User: The target is the small subunit of acetolactate synthase from Staphylococcaceae: MRRTFRTKVMDKAGTLNRLTGIFVRRQFNIVTLSVTPTREEGISNITFVAEIPDSDVLRNLLRQLEKQINIIEVEDITDTNTYNRELVLVKLETPSNHQDLQNIIKPYDALVSVLKSEAPYTYLQASGPQYTMDNLLDDLSSYNIEQVSRTGSASLV

The starting minibinder has 67 residues: GRLRLVGRRVFEDVSADEARQITYAVIAAGLRLFEAHRSDPGATFTLEFDYDPRRRRLVVFTRFEAN

Computed backbone of the complex, before any changes:
């Protein structure tokens, strides 16, 4: 099962290496990882998405993270009613029928915009809830997508 | 003004286990880079990993922004 974790960590030497060591020992598949500073000096947010096999492993991971002396806060936010946004960039081969692409992205309204459309590639920018970005990429699956870049969720409770 | 670095790297013919090891190495390197820019309150670092087991292909996306 895919789970999203938000951690708040003190930025001491070795703290971030300890987090990586947990990933290595547990052999988690990490899908995304994002690091941003907070307004509090010396404190950073780390948001990551991992594939977790079951709820027992999830519970054990949370306990292990909570025991780290430099981790101030850890939360599984996958099921939390949160405000979340993900930025997605899509590079696709420029379609011969431009109207079809416009019809596909129209339901997303201001969440999707065309950054550039010149042969041989068209670039899209999108932002919104992760499930909306998943739906957008599914709707685009009929095109030849060269590259997708996803930031993972930035989330607030 | 703002520094923006975006990267894409493809690792061909890798197993799921090899892809995980590459992922951990990239995370460790990226976290060290972010730590080196901690004094910049606008610095952000994002990694995305896309492994396709049918193609045995890992694609790594990197984004770093700083002032």
């Amino acid at each position: 099962m895919r789970r999203t974790f938000r951690t708040k960590v003190m930025d001491k030497a070795g703290t971030l290496n300890r987090l990586t060591g947990i990933f290595v020992r547990r052999q988690f598949n990490i899908v995304t990882l994002s690091v941003t500073p907070t307004r509090e000096e010396g404190i950073s947010n780390i948001t990551f998405v991992a594939e977790i096999p079951d709820s027992d492993v999830l519970r054990n991971l949370l306990r292990q993270l909570e025991k780290q002396i430099n981790i101030i806060e850890v939360e599984d936010i996958t099921d939390t009613n949160t405000y979340n946004r993900e930025l997605v960039l899509v590079k696709l081969e420029t379609p011969s029928n431009h109207q079809d692409l416009q019809n596909i992205i129209k339901p997303y309204d201001a969440l999707v915009s065309v950054l550039k459309s010149e042969a041989p590639y068209t670039y899209l920018q999108a932002s919104g809830p992760q499930y909306t970005m998943d739906n957008l990429l599914d709707d685009l699956s009929s095109y030849n997508i060269e590259q997708v870049s996803r930031t993972g969720s930035a989330s607030l409770v | 003004g703002r520094l923006r670095l975006v990267g894409r790297r493809v690792f061909e013919d890798v197993s799921a286990d090899e892809a995980r090891q590459i992922t951990y190495a990239v995370i460790a390197a990226g976290l060290r880079l972010f730590e080196a820019h901690r004094s910049d309150p606008g610095a952000t670092f994002t990694l995305e990993f896309d492994y396709d087991p049918r193609r045995r292909r890992l694609v790594v996306f990197t984004r770093f922004e700083a002032n």

How does it sit on the target?

Reply: Its second strand pairs with a target strand, binder F45, L47 and F49 making backbone hydrogen bonds to target V35, L33 and V31. Its first helix lays Y24, I27, L31 and F34 against a hydrophobic surface that includes target V24, I30, L33, L16 and V35. Binder R20 and Q21 hydrogen-bond to target N29 and Q27, and binder R38 forms a salt bridge with target D11. All structures and outcomes here are computed, not measured.

User: Does F61Q improve the binder's affinity?

Reply: No, predicted affinity drops. Neither side chain at this third-strand position keeps contact with the target. Binder Q21 loses its hydrogen bond while E48 gains a salt bridge to target R150, so the contacts give no clear explanation. The phenylalanine may support the binder's own fold.

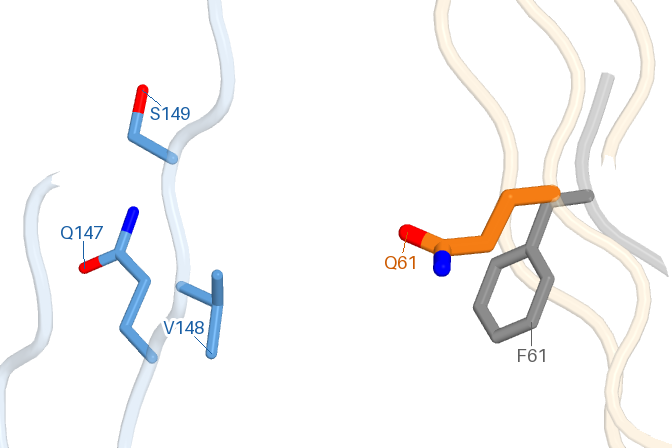
F61Q, with the old side chain gray, the new one orange, and target Q147, V148 and S149 blue. These views use one predicted model apiece and draw its polar contacts as dashes; the text goes by what most predictions agree on, which may be fewer bonds.

User: Would I27W strengthen the grip?

Reply: No, it greatly weakens the predicted grip. Binder I27 sits in the helix against target I30 and L33, and the variant cannot be placed reliably. Tryptophan is probably too bulky for that space.

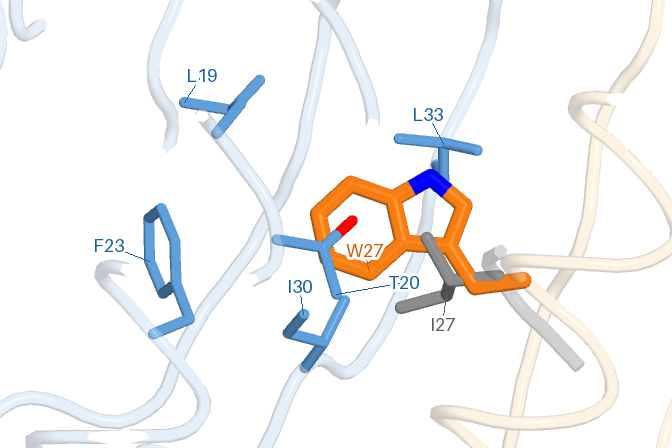
I27W with target F23, I30 and L33.

User: Is binding lost with R20L+L31R?

Reply: Yes, predicted binding declines sharply, and no dependable pose emerges. Leucine cannot make binder R20's hydrogen bond to target N29, and arginine brings a charge where binder L31 meets hydrophobic target L16. Either substitution could be responsible.

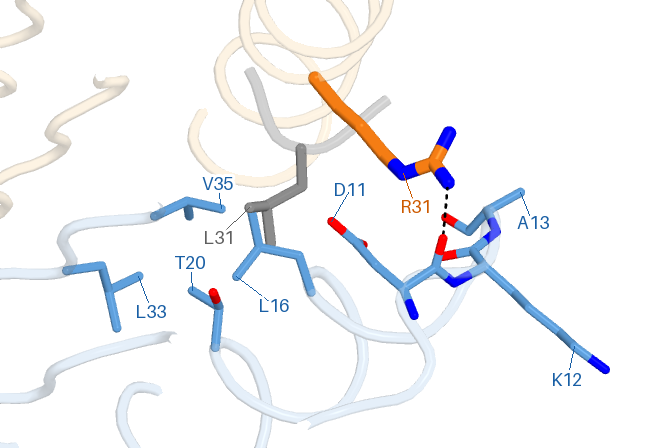
L31R with target D11, L16 and L33.

User: Can you tell me whether A28S improves affinity?

Reply: Predicted affinity is steady. This helix alanine has no lasting target contact, and serine only grazes target T20, apparently too lightly to matter.

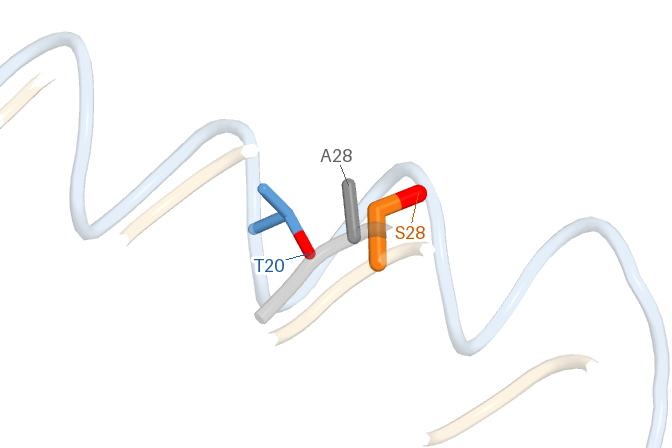
A28S with target T20.

User: Would Y24Q tighten the hold on the target?

Reply: No, the modelled hold is far weaker. Binder Y24 rests against target V24, Q27 and I30 and hydrogen-bonds to the backbone of F28. Glutamine keeps only the V24 contact, and binder Q21's hydrogen bond also goes. The site seems to suit a broad ring with a polar tip.

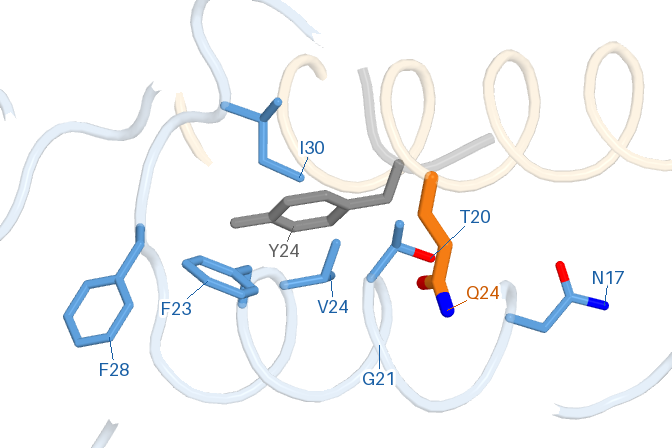
Y24Q with target V24, F28 and I30.

User: Does Y24K cost binding?

Reply: Yes, computed binding falls steeply, leaving the binder's placement uncertain. Like glutamine, flexible lysine presumably cannot replace the ring's packing.

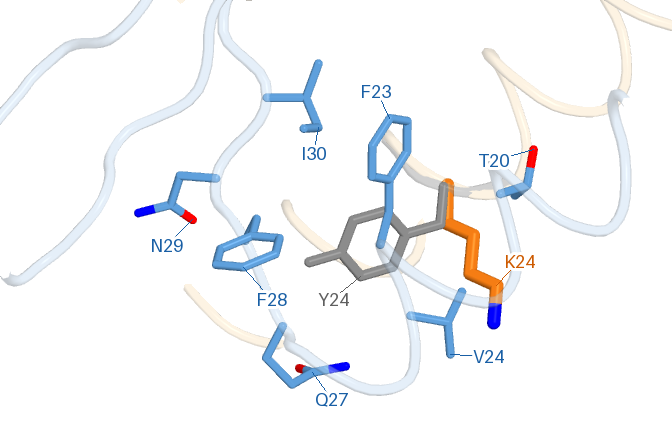
Y24K laid onto the reference pose, with target V24, Q27, F28 and I30.

User: Is affinity better with R38L?

Reply: No, it is predicted to stay level. Binder loop residue R38 gives up its salt bridge and hydrogen bond to target D11, while leucine simply leans on that residue. Those polar bonds may be worth little, as is common where water competes for them.

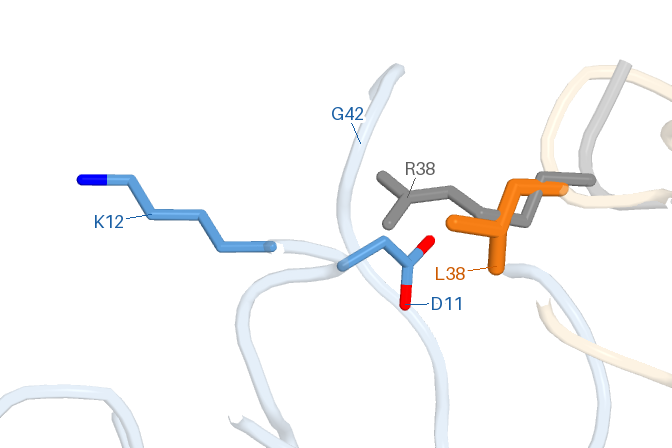
R38L with target D11 and K12.

User: Would L31F strengthen the grip?

Reply: Yes, it strengthens predicted binding, and this variant becomes the reference. From the helix, leucine reaches only target L16, whereas phenylalanine reaches L16, L19, L33, V35 and I46. Binder F34, E35 and F45 gain contacts too. A better fit across this hydrophobic patch may explain the gain, at least with these neighbors.

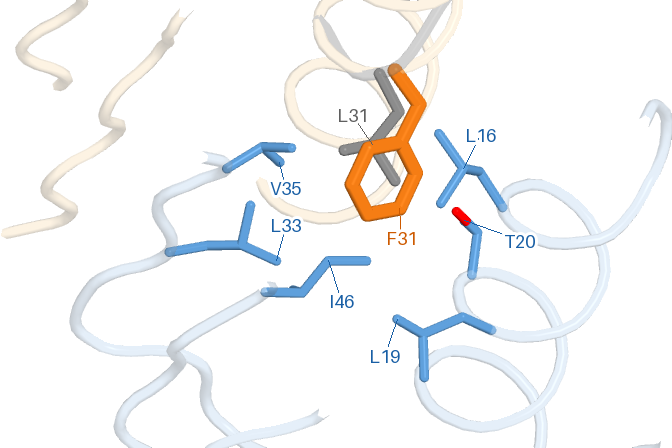
L31F with target L16, L19, L33, V35 and I46.

User: Is binding lost with R20Y+E48L?

Reply: Yes, modelled binding declines greatly. In the reference, binder R20 hydrogen-bonds to target Q27 and N29. Tyrosine trades these for a bond to target V24's backbone, and binder Q21, I27 and F31 each lose a contact. Strand position 48 touches target T32 either way. That casts suspicion on R20Y, though the pair does not isolate it.

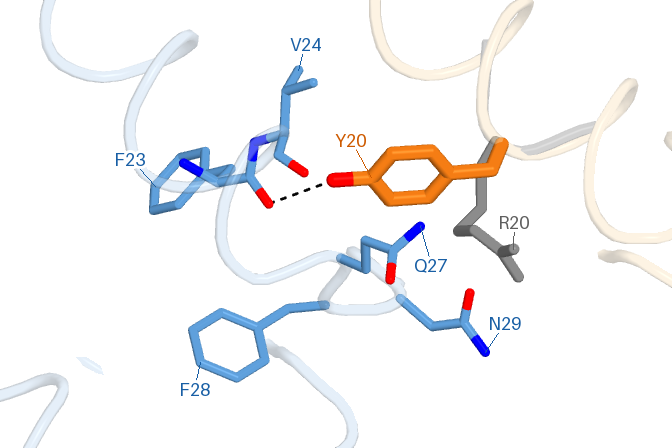
R20Y with target V24, Q27 and N29, the old binder laid onto the new pose.

User: Does A43G+F49L improve affinity?

Reply: No, expected affinity is steady. Binder loop position 43 only brushes the target with either residue. Binder L49 keeps the strand's hydrogen bond to target V31, which comes from the backbone and needs no aromatic ring.

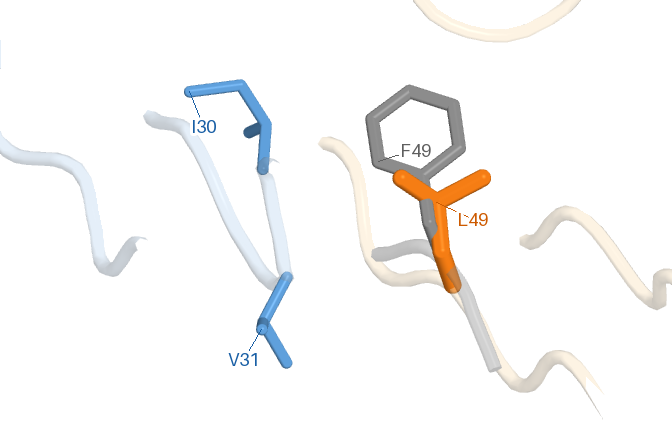
F49L with target I30 and V31.

User: Would F34T give a firmer grip?

Reply: No, it weakens the predicted grip. Binder F34 lies against target V35 and S44, but threonine reaches only V35, and binder F45 loses its packing as well. A short, beta-branched residue probably covers this surface poorly, and it is less suited to a helix.

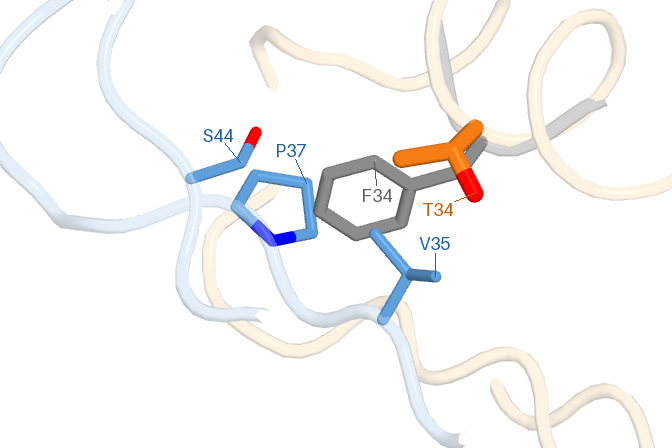
F34T with target V35, P37 and S44, the old binder laid onto the new pose.

User: Does binding suffer with E48D?

Reply: No, it is preserved in the prediction. Both acids touch target T32 from the binder's strand, so the extra length seems unnecessary. Binder R20 loses its bond to target N29 without evident cost.

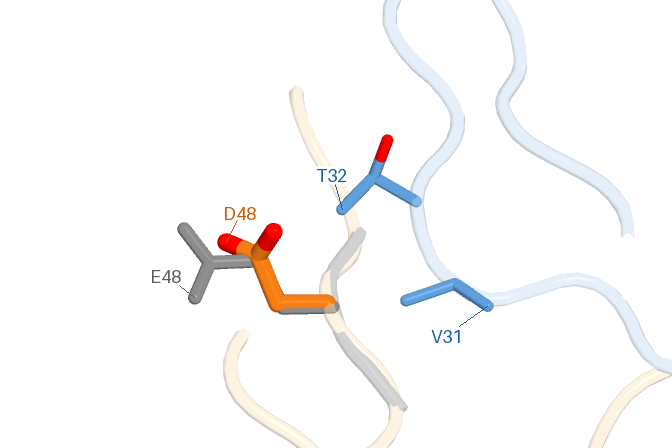
E48D with target V31 and T32.

User: Does F34M raise affinity?

Reply: No, computed affinity holds steady. Methionine keeps target V35 and loses S44, much as threonine does, so the contacts do not explain their different outcomes. Its longer hydrophobic chain and greater ease in a helix might.

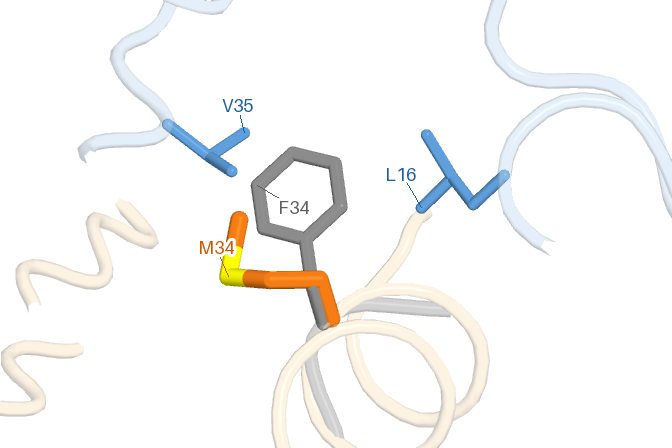
F34M with target L16 and V35, the old binder laid onto the new pose.

User: Would F45L strengthen the binder's hold?

Reply: Yes, predicted binding strengthens, and F45L joins L31F in the reference. Leucine keeps the strand's backbone bond and packing with target V35, but gives up target L33, and binder Q21 loses its bond to target Q27. No new contact accounts for the gain. Perhaps the smaller side chain fits more easily alongside binder F31, which uses the same patch.

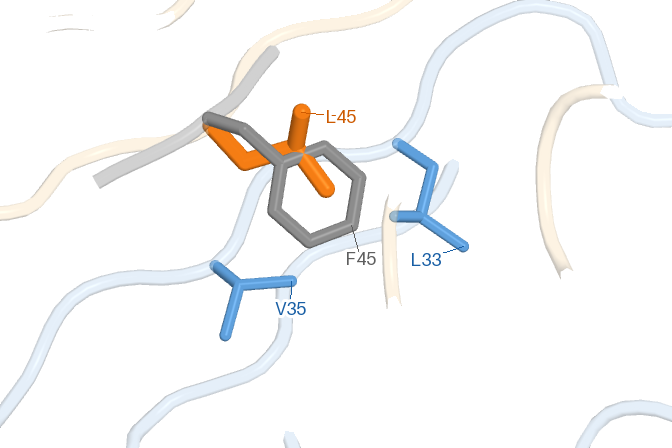
F45L with target L33 and V35.

User: Is binding lost with R20G?

Reply: Yes, a large loss is predicted. Binder R20 lies against target Q27 and N29 and hydrogen-bonds to both, while glycine holds on to nothing. Arginine's reach and hydrogen-bond donors appear well matched to this polar loop, and glycine may also loosen the helix.

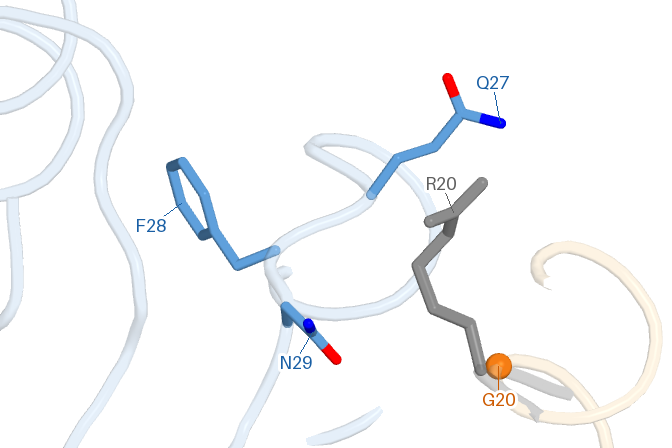
R20G with target Q27, F28 and N29.

User: Can you tell me whether F49W improves affinity?

Reply: Modelled affinity drops. Tryptophan keeps the backbone bond to target V31 and extends the packing from target I30 to V31, T32 and L33. The added contacts do not explain a loss, though the larger ring might strain the paired strands.

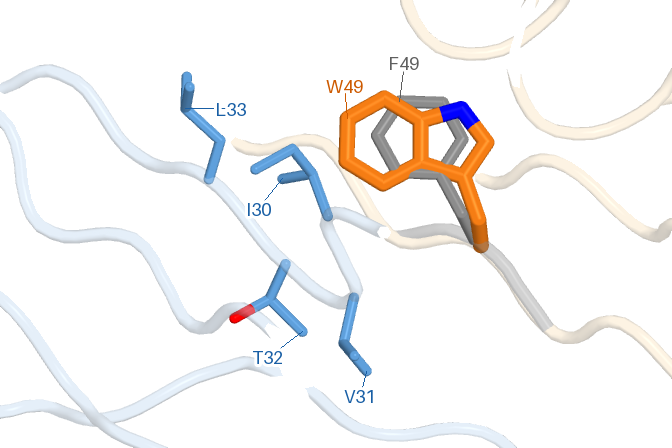
F49W with target I30 through L33, the old binder laid onto the new pose.

User: Would F31V strengthen the grip?

Reply: No, predicted binding stays roughly where it is, and the reference keeps F31. Valine touches only target L16 and N17, giving up most of the ring's contacts, while binder Y24 and I27 shift away from target F23 and make other contacts. So size alone cannot explain the benefit of L31F. The rearrangement, or the presence of binder L45, may compensate.

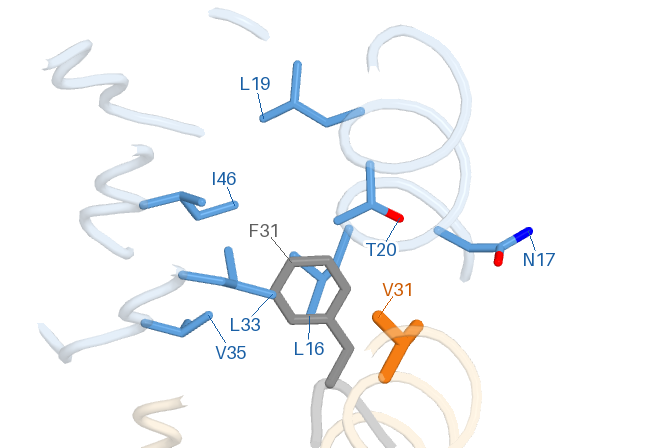
F31V with target L16, N17, L33, V35 and I46.

User: Is binding lost with F34Y+E35L?

Reply: No, a gain is predicted, and both helix substitutions enter the reference. Tyrosine still meets target V35 and S44, loses T36 and P37, and adds a hydrogen bond to S44. Binder E35 touches only target L16, whereas leucine also covers D11, K12 and A13 and removes a negative charge near D11. Either substitution, or both, could supply the benefit.

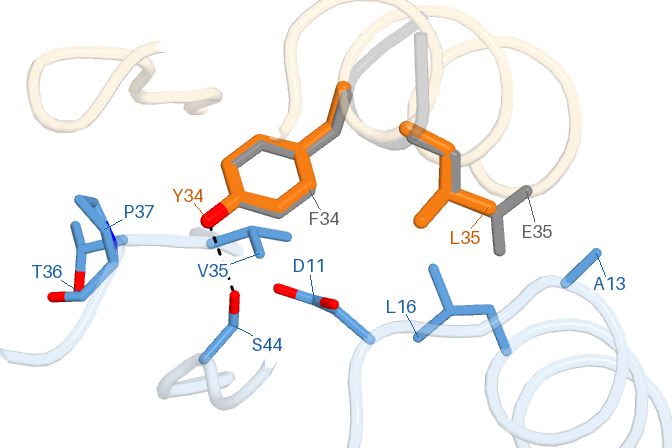
F34Y+E35L with target D11, A13, L16, V35 and S44, the old binder laid onto the new pose.

User: Does R38E improve affinity?

Reply: No, expected affinity is about the same. Binder R38's hydrogen bond to the backbone of target D11 disappears, and glutamate puts a like charge near that aspartate. As with R38L, the loop position seems tolerant, perhaps because water screens it.

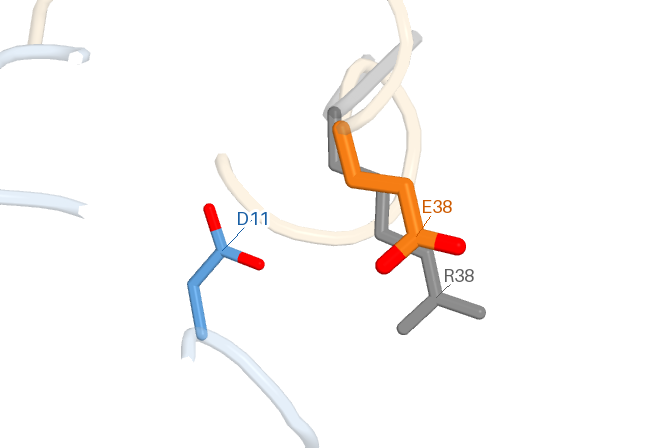
R38E with target D11, the old binder laid onto the new pose.

User: Which design comes out best overall?

Reply: The variant carrying L31F+F34Y+E35L+F45L, which has a confidently modelled interface and is predicted to bind far better than the start: GRLRLVGRRVFEDVSADEARQITYAVIAAGFRLYLAHRSDPGATLTLEFDYDPRRRRLVVFTRFEAN

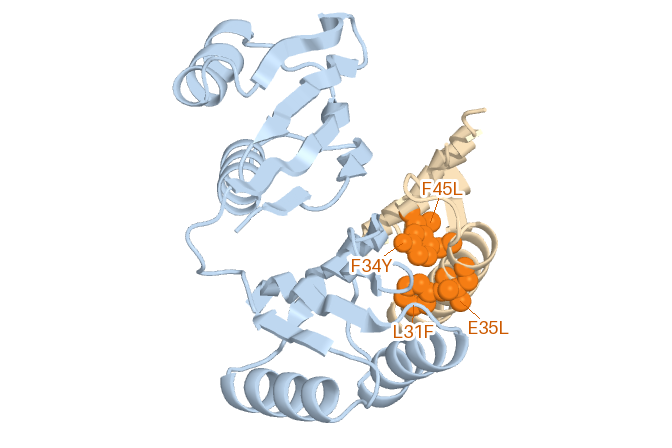
The final complex, with the target pale blue, the binder pale orange and the side chains of L31F+F34Y+E35L+F45L as orange spheres.

User: What does this target want from a binder?

Reply: The predictions favor a strand paired with target V31, L33 and V35, next to a helix covering the hydrophobic surface. Binder positions 45, 47 and 49 supply the backbone bonds, and moderately sized hydrophobic side chains suit them: leucine at 45 and 47, and phenylalanine or probably leucine at 49.

On the helix, they favor arginine at 20 for hydrogen bonds to target Q27 and N29, tyrosine at 24 for packing and backbone bonds around target F23 to F28, and isoleucine at 27 against target I30 and L33. Binder position 31 suits a hydrophobic residue, with phenylalanine ahead of leucine and valine matching phenylalanine in a later reference. Position 34 accepts an aromatic or long hydrophobic side chain, and binder Y34 together with L35 does best. Binder position 38 tolerates very different chemistry, and 48 takes either acid.

The predictions argue against tryptophan at binder 27 or 49, glutamine or lysine at 24, glycine at 20 and threonine at 34. Leucine or tyrosine at 20 and arginine at 31 are suspect too, though each appears only in a pair. They also favor keeping binder F61, even though it makes no lasting contact with the target.